The target is the glycolipid transfer protein domain-containing protein from Chlamydomonadales, or possibly one domain of it.

Target sequence: MVEKCQGDSTSCTKGLLWLKRAMEFMCALLRRIHDDPTTPLGTVVYETYSTTLMQFHGFFASSAFTLAFKFVPSREQFMSSVGGGPEVMAELLAFVNAFSEVLAEIHTFLEEQGLNDPTKV

Starting binder sequence: SPKIYPPEGSIALLSRFIRVLKRRLKETPGDSMEARVARKGYEPGIVAVKAMRATVKAHPEGMTEREAPFLAAEVALNFLIDVLKAIRQ

A model of the two together, with the target as the first chain:
């Protein structure tokens, strides 16, 4: 059975907006991990957060996210858990490219409809 | 006055992208390295858009302003974990 949001619900609109933002953060993170093989992942995660999600977070949300970044694994641990090497990294990039195209089109839709609300939470 | 697009618009948009990615997956046959890598992009891409669609469907009344960023981050993190497990196989 297909459930649908109410036609006038701003919460349904905010759901898509925040999902897009979270996925943009994930894609930016994965792309940076691919493009920068040496920077510790904790630093990569914080810098990626600072250029994507941070602008939309108030003090409480940003404090919660930056505290969570203390649990980011080392690059070695991450690569071990994914079985990583050049082929896995190429597959990650292919995913990022395909999914980023979708995210960009969702972003354009939200912008054109005036739904990209910059208000911090 | 603020614009509110209908809920079917979000679900329909996400469903359209699922179909686009599925078509691209079918149009990438063969066993070359390039084809295998491309399919590994489209397959988890489809899963990601499906996860977004499922999340929108599961919240028909919407998310509260305080919850939305954390729920969205949780969805993205859980999906990331699933993608990494799938690539590992």
């Amino acid at each position: 059975m297909v459930e649908k949001c109410q036609g006038d619900s701003t919460s349904c609109t905010k759901g898509l907006l925040w999902l897009k933002r979270a996925m943009e953060f994930m894609c930016a993170l994965l792309r940076r991990i691919h493009d920068d093989p040496t920077t510790p992942l904790g630093t990569v995660v914080y810098e990626t957060y600072s250029t994507t999600l941070m602008q939309f977070h108030g003090f409480f949300a940003s404090s919660a996210f930056t505290l969570a970044f203390k649990f980011v694994p080392s690059r070695e641990q991450f690569m071990s858990s994914v079985g990583g090497g050049p082929e896995v990294m190429a597959e990650l990039l292919a995913f990022v490219n395909a999914f980023s195209e979708v995210l960009a089109e969702i972003h354009t839709f939200l912008e054109e409809q005036g739904l990209n609300d910059p208000t911090k939470v | 006055s603020p614009k509110i697009y209908p809920p079917e618009g979000s679900i329909a948009l996400l469903s359209r992208f699922i179909r686009v990615l599925k078509r691209r997956l079918k149009e990438t046959p063969g066993d070359s390295m390039e084809a295998r890598v491309a399919r590994k992009g489209y397959e988890p891409g489809i899963v990601a858009v499906k996860a977004m669609r499922a999340t929108v469907k599961a919240h028909p009344e919407g998310m509260t302003e305080r919850e939305a960023p954390f729920l969205a981050a949780e969805v993205a993190l859980n999906f990331l974990i699933d993608v990494l497990k799938a690539i590992r196989q």

All the structures here were computed, and the effect of each swap was inferred from those predictions rather than measured.

The first mutant combined E61->D and M63->Y, and was predicted to be a far worse binder than its parent, the starting design. Both swaps sat in a binder loop, where E61 had grazed target S11 and M63 had made a backbone hydrogen bond to it. Both contacts disappeared, although the tyrosine still lay against target G15. The binder also shifted and lost the salt bridge between its E65 and target K14, so the damage may have spread beyond the loop.

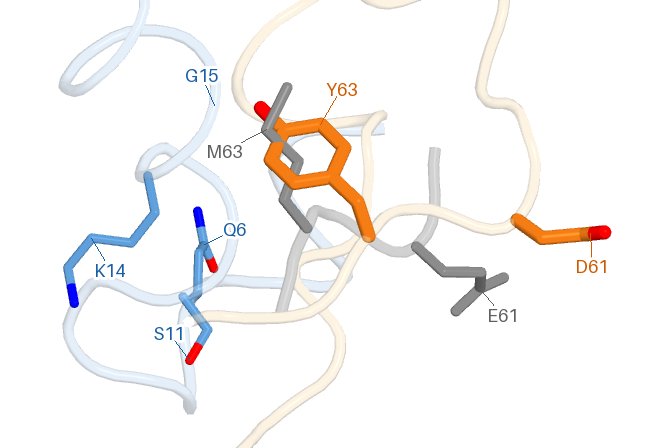
M63->Y and E61->D near target Q6, S11, K14 and G15, with old side chains in gray, new ones in orange and target residues in blue. These views use one predicted model apiece and draw its polar contacts as dashes; the text follows the consensus of the predictions, so the two can differ.

With M63->T and L80->W, the modelled complex held about as well as before. Threonine gave up the loop's contacts with target S11 and G15. On binder helix 3, tryptophan kept leucine's partners, target M26 and L30, and added C27, L92, F95 and V96 as the pose shifted. The larger greasy contact may have offset the loop's loss, but the parent stayed.

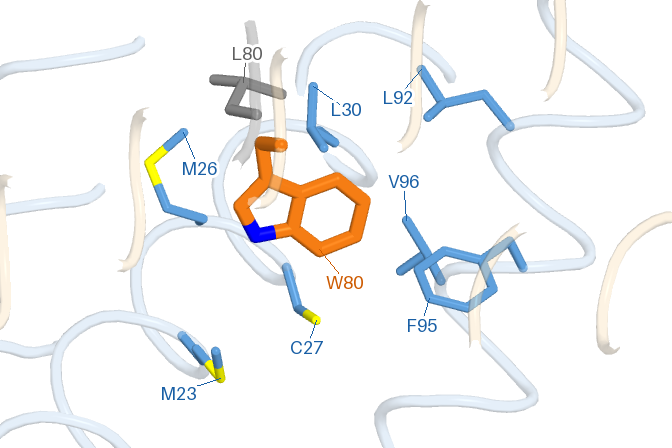
L80->W among target M23, M26, C27, L30, L92, F95 and V96.

For H59->Y with L80->Y, the prediction was a loss of affinity. Binder H59, in the loop, had only brushed target C5, and its replacement found no lasting partner. Y80 reached just target M26 and L30, as leucine had, while binder M63 lost its hold on S11 and G15. Tyrosine may have brought a polar hydroxyl into an oily patch without tryptophan's extra reach.

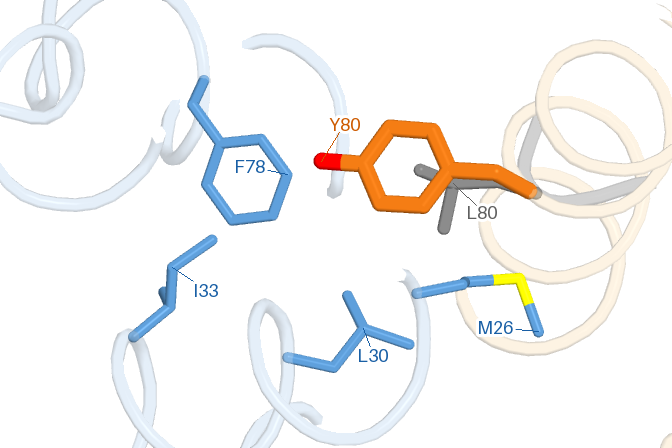
L80->Y with target M26, L30, I33 and F78.

The predicted binding call for F17->E with P69->R was no change. On binder helix 1, glutamate stayed against target V102 and E105 but lost I106, and it put a negative charge beside that of E105. On helix 3, arginine kept proline's contacts with target W18 and V121. Binder E65 gained a hydrogen bond to W18, which may have helped compensate. Neither swap was kept.

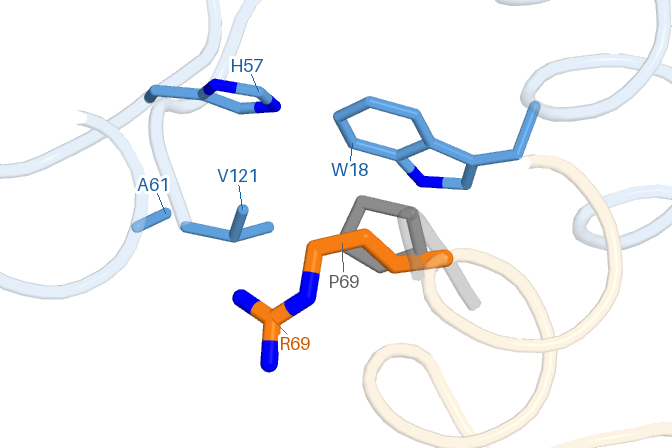
P69->R beside target W18, H57, A61 and V121.

The mutant carrying Y5->V and A68->G was a worse predicted binder than the parent. Y5, in the binder's opening loop, had rested on target T13 and L115, whereas valine only skimmed Q113. On helix 3, glycine left little of alanine's contact with target W18. Both swaps removed packing surface, and glycine tends to loosen helices, so either could have been responsible.

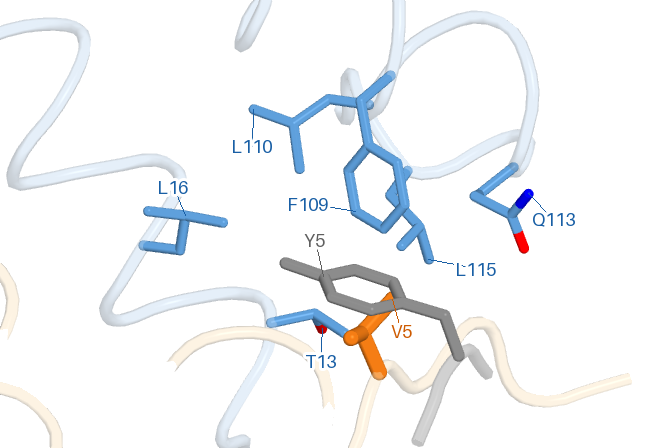
Y5->V with target T13, L16, F109, L110, Q113 and L115.

After P60->M and E65->K, the predicted complex weakened drastically, and the binder could not be placed with confidence. The binder's loop residue P60 had lightly touched target E3 through Q6, while E65 on helix 3 had formed a salt bridge with target K14. Turning that attraction into repulsion is a plausible cause, though losing a rigid proline could also have mattered.

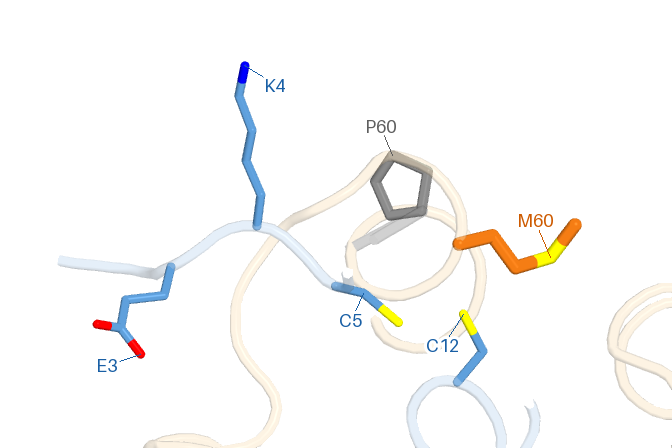
P60->M with target E3, K4, C5 and C12.

Next came R16->F with A68->Y, for a predicted gain of affinity. R16 on binder helix 1 had lacked a steady partner, but phenylalanine met the hydrophobic target residues M1, I106 and F109. On helix 3, tyrosine extended alanine's contact with target W18 to K14 and G15. The pose shifted, and binder S10 gained hydrogen bonds to the target backbone at C12 and G15. Both rings probably covered previously unused surface, though their shares cannot be separated. This mutant became the parent.

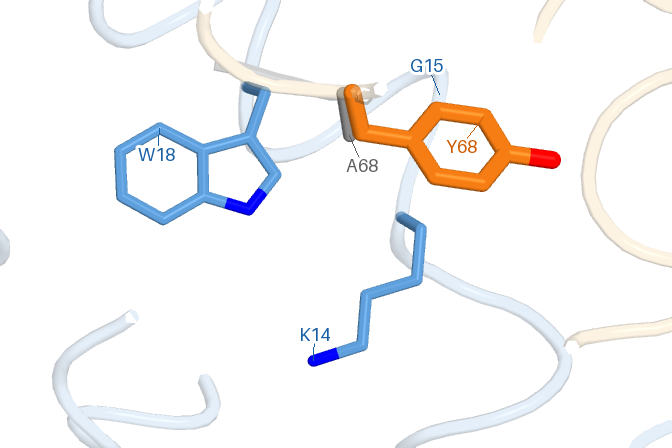
A68->Y beside target K14, G15 and W18.

For E65->D and I87->L, both on binder helix 3, the computed verdict was no change. The shorter aspartate kept contact with target V121 but lost the salt bridge to K14, and leucine sat against target E91 and L92 just as isoleucine had. A salt bridge from binder K40 to E91 also disappeared. Neither bridge seemed essential, and the parent stayed.

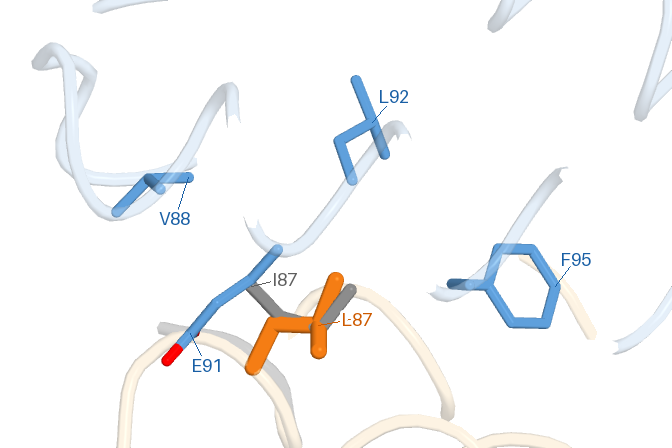
I87->L with target V88, E91, L92 and F95.

The P69->M and A72->R mutant was predicted to bind about as well as the parent. On binder helix 3, methionine traded proline's contacts with target W18 and V121 for a faint one with F60. Arginine kept alanine's contact with W18 but lost L19. The contacts do not explain why these losses cost so little. The pair was not carried forward.

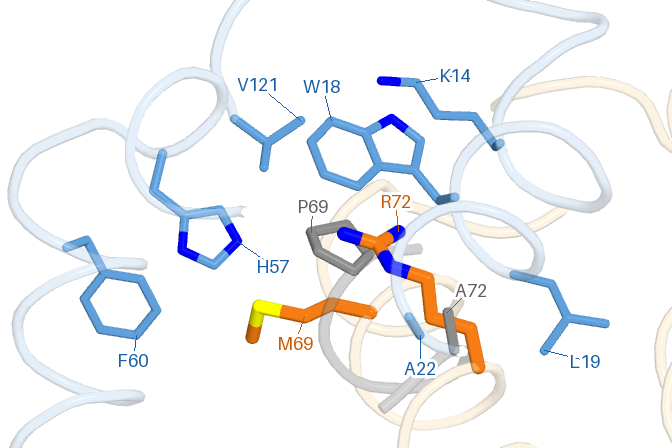
A72->R and P69->M with target K14, W18, L19, A22, H57, F60 and V121.

With A38->Q and Y42->L on binder helix 2, the modelled complex stayed about as strong. Glutamine settled against target A98, which alanine had scarcely reached, while leucine retained only a trace of tyrosine's contact with target V102. A small gain may have balanced a small loss, and the parent was unchanged.

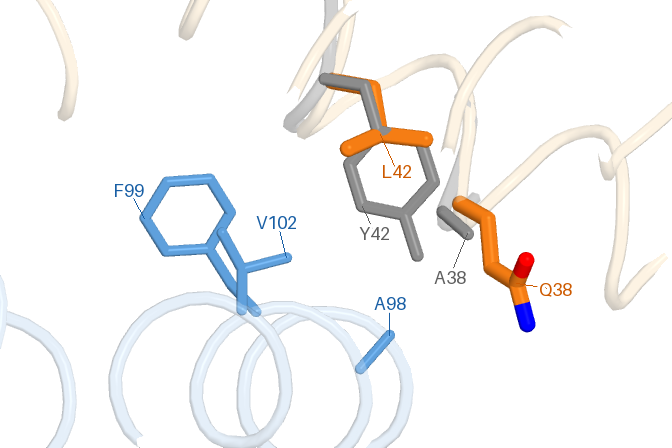
Y42->L and A38->Q near target A98, F99 and V102.

Pairing F16->H with I87->L left the predicted affinity about level. The smaller, more polar histidine on binder helix 1 kept target F109 but let go of M1 and I106. Leucine again matched isoleucine's contacts with target E91 and L92. A ring against F109 may be enough at position 16, but the parent kept its phenylalanine.

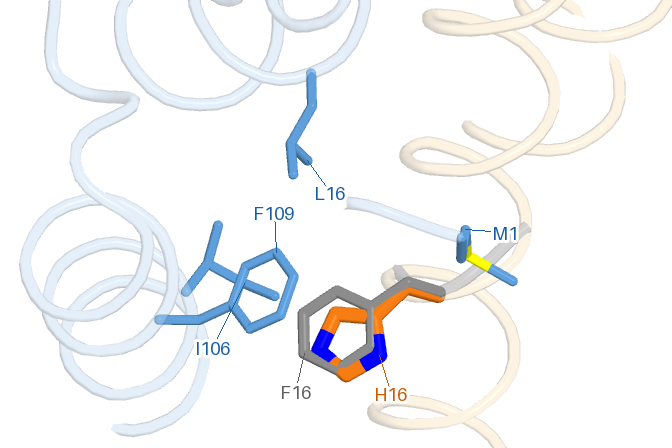
F16->H with target M1, L16, I106 and F109.

The binding prediction for S10->L with F70->V was a loss. On binder helix 1, S10 had hydrogen-bonded to the target backbone at C12 and G15, whereas leucine simply leaned on G15 and L16. On helix 3, F70 had nestled among target F60, A61, A64 and F65, and valine held none of them. Either the missing hydrogen bonds or the vacated hydrophobic patch could explain the decline.

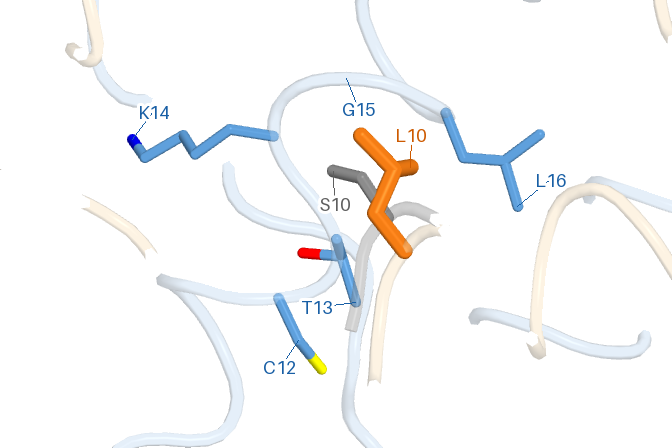
S10->L beside target C12, T13, K14, G15 and L16.

The mutant with K3->F and F17->N came out level with the parent in predicted binding. K3, in the binder's opening loop, had grazed target T10, and phenylalanine found no stable contact there. On helix 1, F17 had touched target L16, L19, M23 and I106, of which asparagine kept only L16. Like the earlier glutamate, this suggested that position 17 mattered less than its contacts implied. The swaps were dropped.

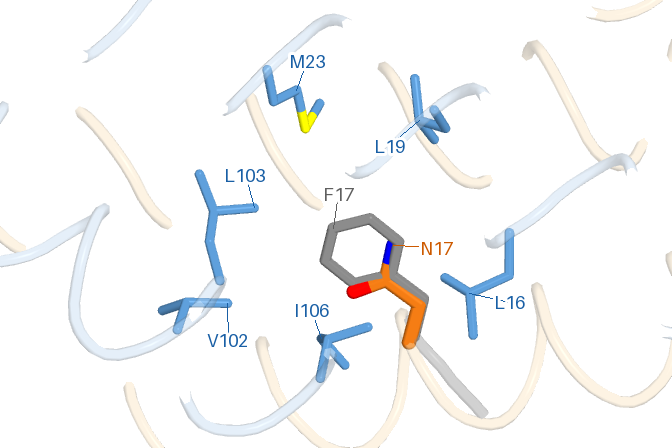
F17->N with target L16, L19, M23, V102, L103 and I106.

Following L84->V and R88->S, at the end of binder helix 3, the complex was expected to hold much as before. Both smaller residues still touched target V82, but valine lost leucine's contact with F78, and serine lost arginine's hydrogen bond to the backbone of S81. This end of the interface appeared forgiving, and the parent stayed.

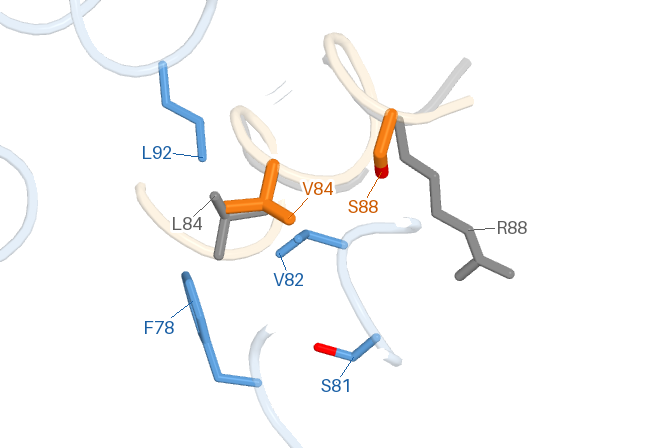
R88->S and L84->V with target F78, S81, V82 and L92.

For V20->T with R36->I, the forecast was no real change in affinity. On binder helix 1, threonine, similar to valine in shape, kept target I106 but lost E105. On helix 2, R36 had hardly reached target E91, and isoleucine made no steady contact. Little had been at stake, it seemed, and neither swap was retained.

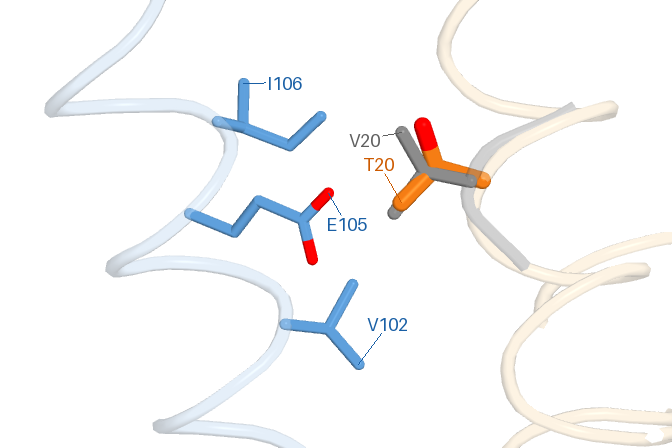
V20->T beside target V102, E105 and I106.

The predicted call for L13->G with P69->I was a gain. On binder helix 1, L13 had pressed against target C12, T13, L16 and F109, while glycine only brushed T13 and L16. On helix 3, isoleucine kept proline's contacts with target W18 and V121 and added H57 and F65, which neither arginine nor methionine had done. The binder's opening loop also found new contacts, K3 with target S9 and Y5 with S9 and C12. A branched hydrophobic side chain may suit the aromatic pocket, and removing leucine may have let the loop settle, but neither swap was tested alone. This mutant became the parent.

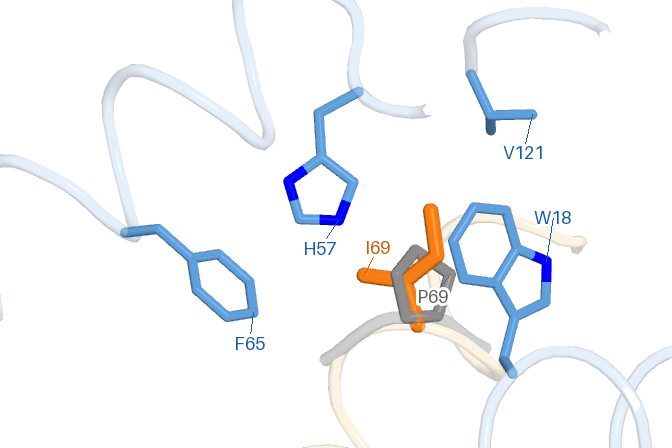
P69->I among target W18, H57, F65 and V121.

Carrying E65->D and F79->L on helix 3, the next mutant was about as good a predicted binder as the parent. This time aspartate preserved both the salt bridge to target K14 and a hydrogen bond to W18. Leucine kept phenylalanine's contacts with target M23 and F99 and exchanged F95 for M26. Each swap conserved the local chemistry, which probably explains the tie. The parent stayed.

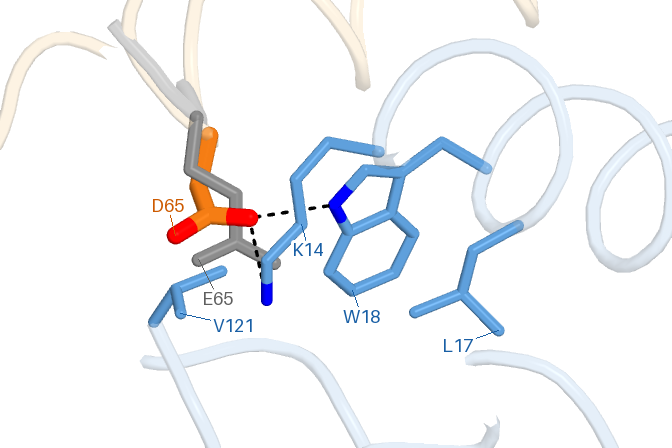
E65->D with target K14, L17, W18 and V121.

With R36->Y and A72->Y, the modelled complex weakened sharply. On binder helix 2, tyrosine lost arginine's slight contact with target E91. On helix 3, Y72 kept alanine's partners, target W18 and L19, and added A22 and a hydrogen bond to H57. However, the pose shifted and binder K3 and Y5 lost their contacts with target S9 and C12. Since isoleucine at 36 and flexible arginine at 72 had been tolerated, a rigid ring at 72 may have wedged the binder out of place.

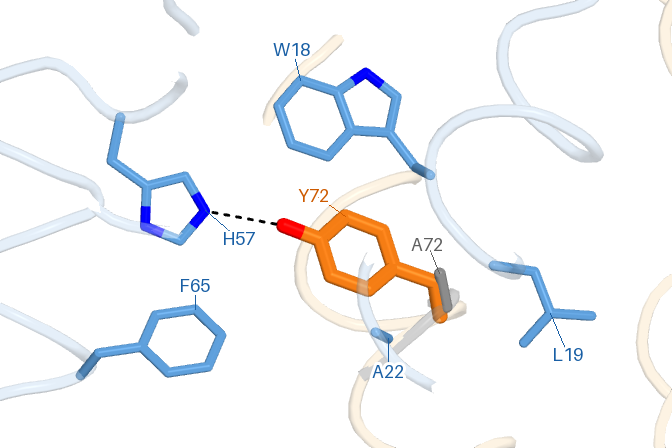
A72->Y with target W18, L19, A22, H57 and F65.

The best design overall therefore carried L13->G, R16->F, A68->Y and P69->I. It was predicted to bind far better than the start, with a confidently modelled interface.

Final binder sequence: SPKIYPPEGSIAGLSFFIRVLKRRLKETPGDSMEARVARKGYEPGIVAVKAMRATVKAHPEGMTEREYIFLAAEVALNFLIDVLKAIRQ

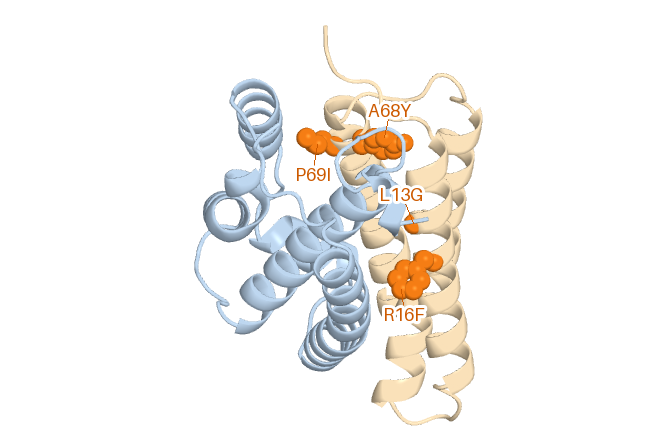
The whole final complex, with the target in pale blue, the binder in pale orange and side chains that differ from the start as orange spheres.

For this target, the predictions favor a largely hydrophobic face on binder helix 3. That means tyrosine at 68 over target K14 and G15, isoleucine at 69 against W18, H57, F65 and V121, and phenylalanine at 70 on the patch from F60 to F65. Alanine at 72 fits against target W18 and L19, while nonpolar residues at 79 and 80 cover M23, M26 and L30. Either acid at 65 suits target K14. On helix 1, the predictions favor a ring at 16 against target F109, serine at 10 to hydrogen-bond with the target backbone, and glycine at 13 alongside the isoleucine at 69. Binder positions 17, 84, 87 and 88 looked more tolerant.

Because every swap came paired with another, the warnings are tentative. The predictions argue against lysine at binder position 65, tyrosine at 63, 72 or 80, leucine at 10, and shrinking the side chains at 5, 68 or 70. They favor added hydrophobic contact where there is room for it, without crowding the binder out of its other contacts.